# Fitting a helical minibinder to 7,8-dihydroneopterin aldolase

The surface this binder covers on 7,8-dihydroneopterin aldolase, a folate-pathway enzyme from Actinomycetes, has three parts: a proline-rich loop, a short helix with an exposed leucine, and strands carrying arginines and a glutamine. The binder, 84 residues long, lays two helices across them.

Target sequence: MHDPLRQPPGDPVIGREEDPFGDRERSLLPGPSERGQRGAGPWRVPDRISLKGLRVRGRHGVLPAERELGQEFVVDVVLFLDTAPAAAGDDLTLTVHYGELAEDLARVVAGEPVDLIETLAQRLADVCLAREQVWSVEVSVHKPAAPIPLPFDDVVVTITRSRS

Starting binder sequence: MTLPEQLEEHKKILFYLLKALIRTIMKAEMAKRELAEGKGSPKRREELKIRIEFLDKAAKDFFPVVKGYLEFVDAFEEFVKANQ

All structures and binding effects described here are computed predictions, and none is measured.

Each round makes one mutation in the binder and compares it with the baseline, the best design so far. A mutation is carried forward only when it sets a new baseline.

## Around the target's short helix and strands

Round 1. What does L21F, a larger hydrophobic side chain on the binder's first helix, do?

Prediction: The modelled interaction stays about as strong. Leu21 only grazes target Leu69, whereas Phe21 rests against it. Binder Phe15 also trades its contact with target Pro144 for one with Arg57. The closer packing brings no clear net gain, so Leu21 stays.

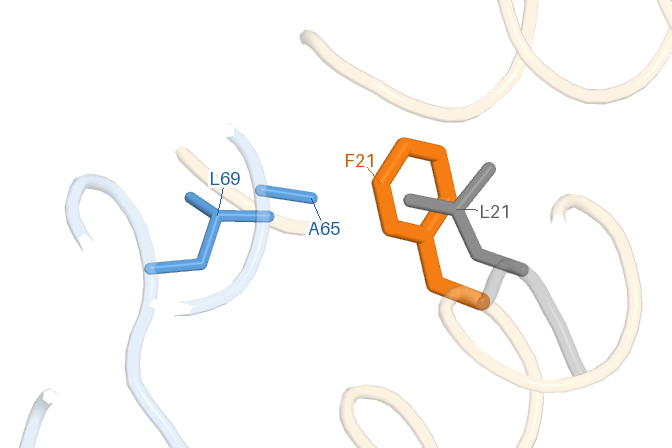
L21F beside target Ala65 and Leu69, with the old side chain gray, the new one orange and the target's residues blue. These views use one predicted model apiece and draw its polar contacts as dashes; the description keeps to bonds found in a majority of the models.

Round 2. How does the design respond when K67M removes a charge from the second helix?

Prediction: It is less likely to bind, by the model. Lys67 forms a salt bridge with target Glu68 and lies against Leu69. Methionine could supply the packing but not the charge, which may explain why this variant cannot be placed reliably on the target.

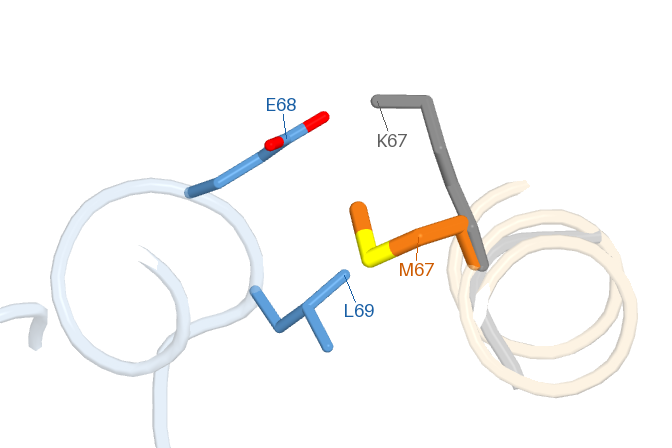
K67M laid onto the baseline's pose, near target Glu68 and Leu69.

Round 3. What follows from G68A, one position along the same helix?

Prediction: The modelled interface is essentially unchanged. Neither glycine nor alanine keeps a steady contact with the target here. Alanine generally suits a helix better, but no benefit shows, and Gly68 is retained.

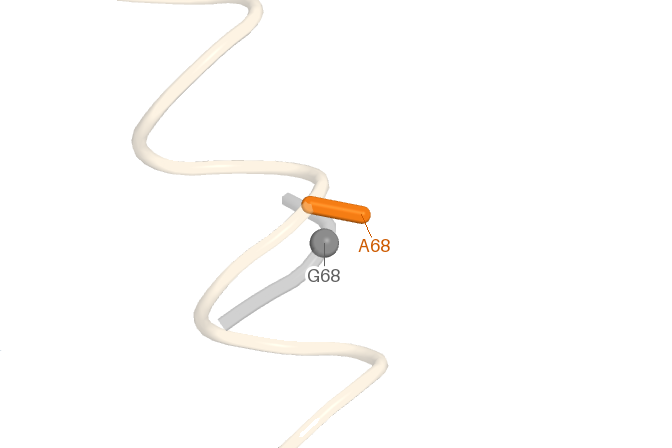
G68A, with no target residue near enough to be drawn.

Round 4. What happens when E8H replaces an acid early in the first helix?

Prediction: The design is about as likely to bind, by the model. Glu8 has a salt bridge to target Arg55, while His8 finds no lasting partner. The binder shifts: its Phe15 leaves target Pro144 for Arg57, its Ile22 meets target Gln71, and its Arg23 meets target Phe152. These contacts may offset the lost bridge. The baseline keeps Glu8.

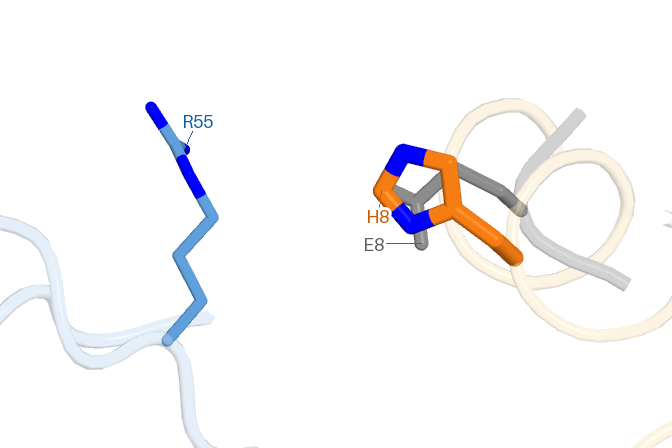
E8H and target Arg55.

## Facing the proline-rich loop

Round 5. Does R23K, exchanging one positive side chain for another on the first helix, make a difference?

Prediction: The strength of the modelled interaction holds level. Arg23 skims the target loop from Ile148 to Pro151, and Lys23 settles against Pro149. That contact brings no evident advantage, so the baseline stands.

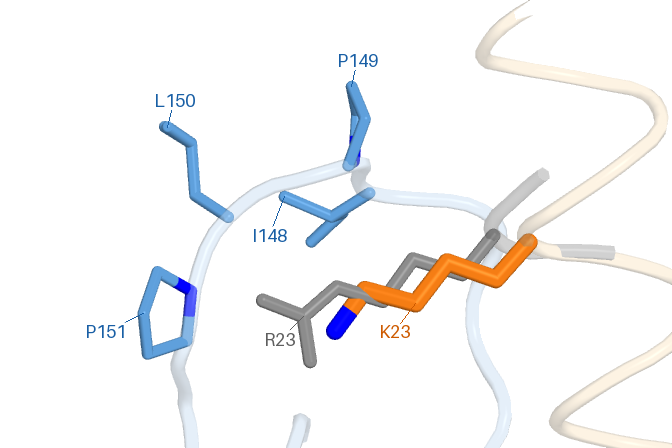
R23K alongside target Ile148, Pro149, Leu150 and Pro151.

Round 6. What is the effect of M26R, a turn further along the helix?

Prediction: The modelled interface deteriorates. Met26 lies against target Pro147 and Pro149, whose rings offer a nonpolar surface. With arginine, no dependable bound arrangement emerges. Its length, its charge or both may be unsuitable so close to the loop.

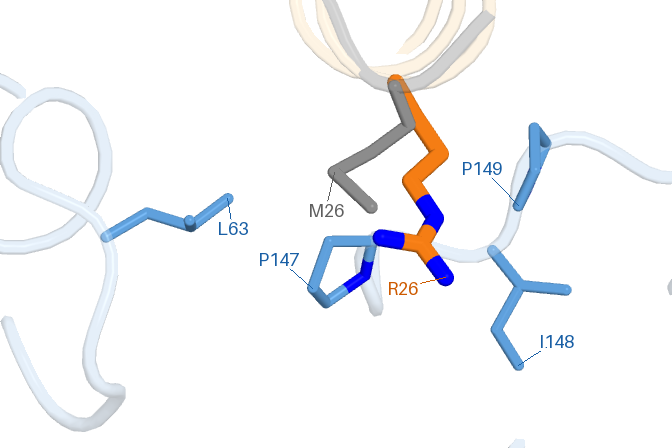
M26R superimposed on the baseline's pose, with target Leu63, Pro147, Ile148 and Pro149.

Round 7. How does an aromatic ring fare at that position, in M26F?

Prediction: The modelled interaction gets weaker. Aromatic rings often stack well on prolines, yet replacing methionine's contacts with target Pro147 and Pro149 leaves the binder's position uncertain. A rigid ring may need more room than this site allows.

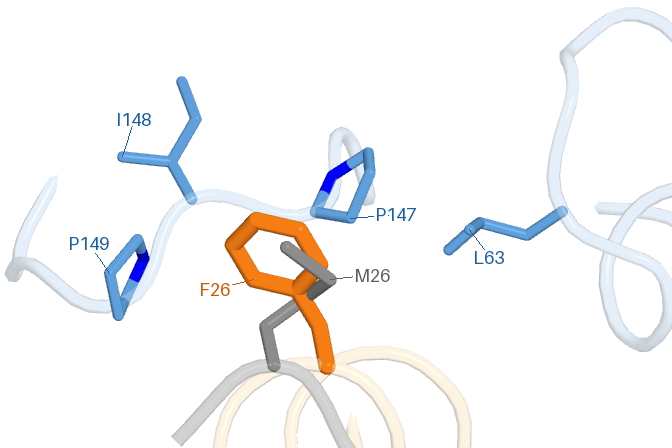
M26F near target Leu63 and Pro147 to Pro149.

Round 8. And what of a negative charge there, with M26E?

Prediction: By the model, binding becomes less likely. Glutamate is close to methionine in length, but it would bring a carboxylate against the target's proline rings and backbone carbonyls. No convincing complex forms, plausibly because the charge would shed water without gaining a partner.

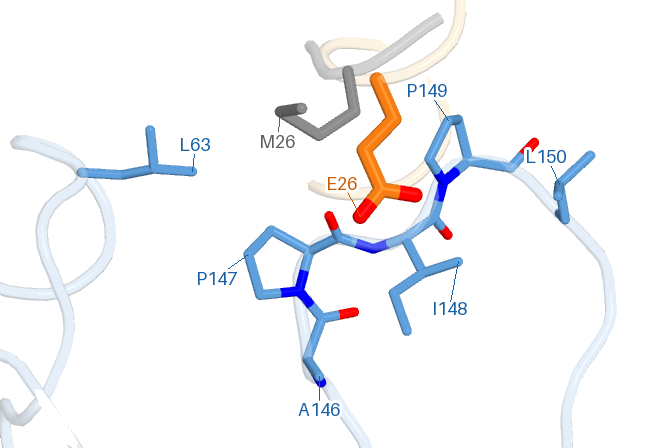
M26E placed on the baseline's pose, with target Leu63 and Ala146 to Leu150.

## Between the target's Arg57 and Leu69

Round 9. What does L70Y do on the binder's second helix?

Prediction: It weakens the modelled interaction. Leu70 nestles against target Arg57 and Leu69, whereas the tyrosine variant has no well-defined binding position. Either the larger ring or its polar hydroxyl could be responsible.

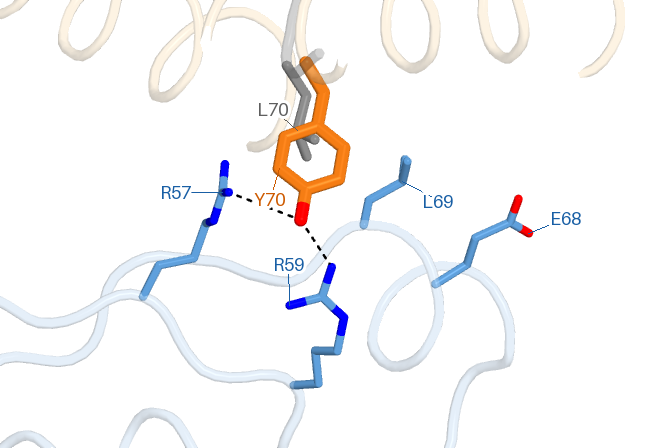
L70Y among target Arg57, Arg59, Glu68 and Leu69.

Round 10. How does L70F, the same ring without the hydroxyl, compare with the baseline?

Prediction: Here too the modelled interface deteriorates. Leucine's fit against target Arg57 and Leu69 gives way to an uncertain placement. The hydroxyl cannot explain both results, which suggests that the site prefers a compact, branched side chain to a broad ring. Leu70 stays.

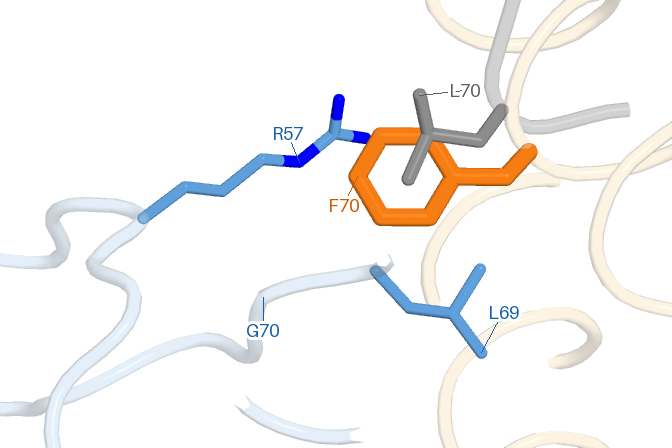
L70F with target Arg57, Leu69 and Gly70.

## Along the loop's backbone and prolines

Round 11. What comes of K19L, which makes a first-helix position hydrophobic?

Prediction: This variant is less likely to bind, by the model. Lys19 leans on target Ala145, and with leucine the binder finds no reliable seat. Lysine's reach and polar tip may suit the loop's exposed backbone, though the Ala145 contact alone does not explain the loss.

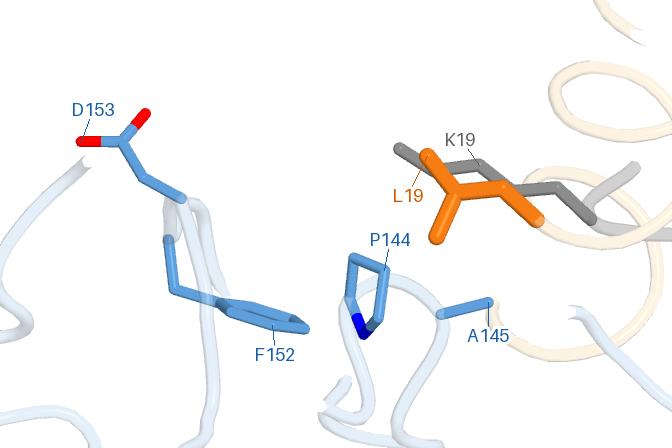
K19L near target Pro144, Ala145, Phe152 and Asp153.

Round 12. Where does M26W, with the largest aromatic side chain, leave the design?

Prediction: The modelled interaction is weaker. Methionine's packing against target Pro147 and Pro149 has no trustworthy counterpart in the tryptophan variant. Together with the phenylalanine and arginine results, this suggests that space between the binder's helix and the loop is limited.

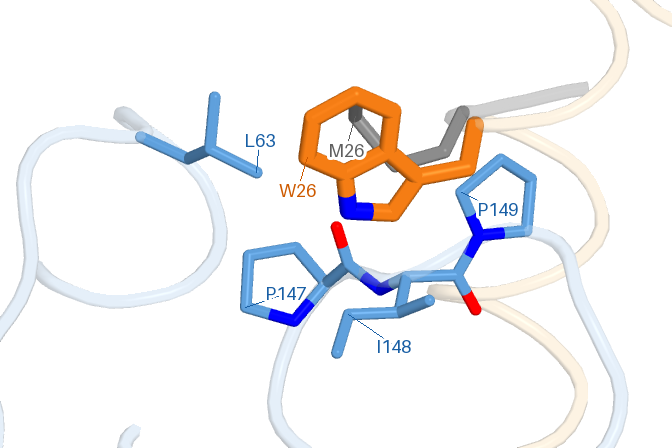
M26W overlaid on the baseline's pose, beside target Leu63 and Pro147 to Pro149.

Round 13. What changes when R23Q puts a neutral amide in place of arginine?

Prediction: The modelled interface improves. Where Arg23 only brushes the loop, Gln23 hydrogen-bonds to the backbone of target Ile148 and Leu150. Nearby, binder Lys19 gains packing and a backbone hydrogen bond with target Phe152, and binder Lys27 comes to rest on target Pro149.

An amide can both donate and accept hydrogen bonds, which suits exposed backbone. Glutamine is also shorter than arginine or lysine, and may let the helix sit more snugly. R23Q enters the baseline.

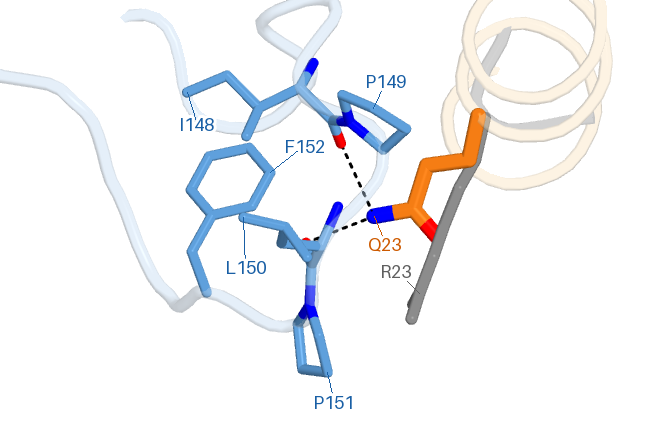
R23Q beside the target loop from Ile148 to Phe152.

Round 14. With Gln23 in place, what is the result of M26A?

Prediction: The modelled interaction gets stronger. Ala26 touches target Pro147 and Pro149 just as methionine does, so the contacts alone do not explain the gain. A reasonable inference is that a methyl group suffices to reach the prolines, with no long, flexible chain to accommodate. This fits the losses with bulky or charged replacements, although those variants carry Arg23. The baseline now includes R23Q and M26A.

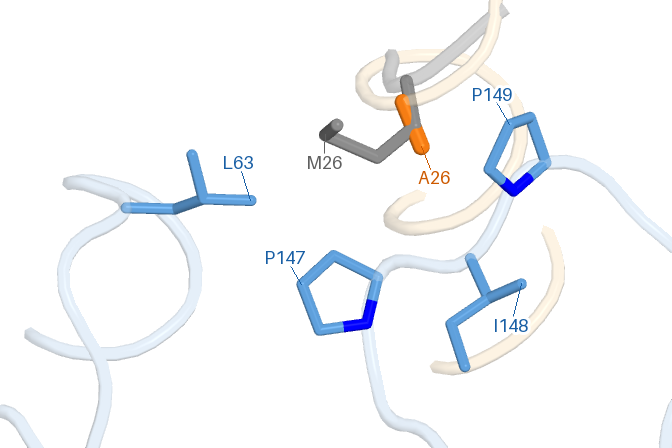
M26A facing target Leu63, Pro147, Ile148 and Pro149.

## Beside the target's Gln71 and Ala65

Round 15. How does L18T, a smaller and more polar residue on the first helix, affect the design?

Prediction: The modelled interface improves greatly. Leu18 lies against target Leu69, whereas Thr18 hydrogen-bonds to target Arg57 and packs against Gln71. Further contacts form around it: binder Leu14 with target Arg57, binder Ile22 with target Gln71, and binder Val66 with target Leu69. The salt bridge from binder Asp74 to target Arg57 is lost.

Threonine offers a hydroxyl for the arginine and a methyl group for packing, and its smaller size probably lets neighbouring residues reach the surface. L18T joins R23Q and M26A in the baseline.

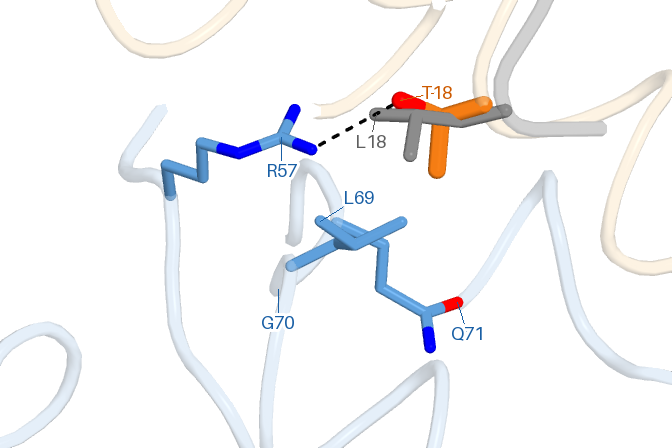
L18T with target Arg57, Leu69, Gly70 and Gln71.

Round 16. What does I25E, placing an acid on the first helix, bring about?

Prediction: The modelled interaction is neither clearly stronger nor weaker. Ile25 makes only glancing contact with target Leu63 and Ala65. Glu25 packs against target Pro64 and Ala65 and hydrogen-bonds to the Ala65 backbone.

Binder Leu21 and Ile22 gain contacts with target Ala65 and Glu66 respectively, and binder Gln23 regains a hydrogen bond to the target's Ile148 backbone that the current baseline lacks. However, binder Ala26 loses target Ile148, and binder Phe63 loses target Ala65. The gains and losses may cancel, and Ile25 stays.

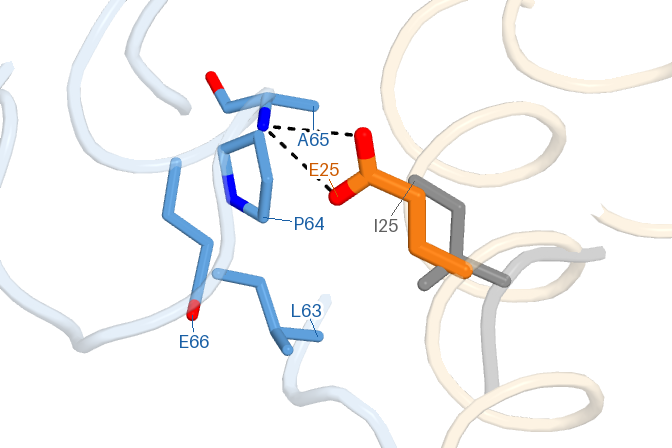
I25E next to target Leu63, Pro64, Ala65 and Glu66.

## The whole interface

The best design of the series carries L18T, R23Q and M26A. By the model, it is far more likely to bind than the starting design, and its interface is predicted with confidence.

Final binder sequence: MTLPEQLEEHKKILFYLTKALIQTIAKAEMAKRELAEGKGSPKRREELKIRIEFLDKAAKDFFPVVKGYLEFVDAFEEFVKANQ

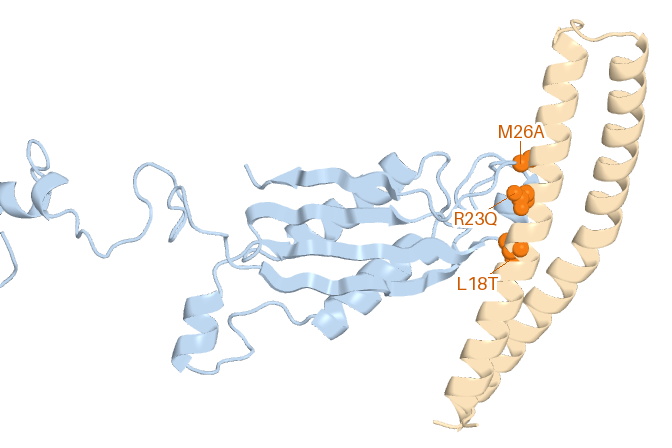
The final complex, with the target pale blue, the binder pale orange and the side chains changed by L18T, R23Q and M26A as orange spheres.

Along the target's proline-rich loop, the predictions favor close nonpolar packing combined with polar groups that can reach backbone. Binder Phe15, Ile22, Ala26, Lys27 and Met30 together cover target Pro144, Pro147 and Pro149. Position 26 does best with alanine, and aromatic or charged replacements fare poorly. Position 19 favors lysine over leucine, and in the final complex it bonds to the target's Pro144 backbone while touching Ala145 and Phe152. Position 23 favors glutamine over arginine or lysine, although its backbone hydrogen bonds are not a steady feature of the final complex.

Over the strands and short helix, the predictions favor a small hydrogen-bonding residue, threonine, at binder position 18, facing target Arg57 and Gln71. Around it, binder Leu14 and Leu70 pack against target Arg57, while binder Phe63, Val66, Lys67 and Leu70 surround target Leu69. Leucine is preferred to an aromatic ring at position 70. Lysine is preferred to methionine at position 67, even though its salt bridge is absent from the final complex. Binder Glu8 still pairs with target Arg55, but that bridge appears replaceable in the starting design.

Overall, the predictions favor compact side chains where the binder meets the target closely, with polar groups matched to nearby partners. They argue against bulk or charge at position 26, aromatic rings at position 70, and the nonpolar replacements tried for Lys19 and Lys67.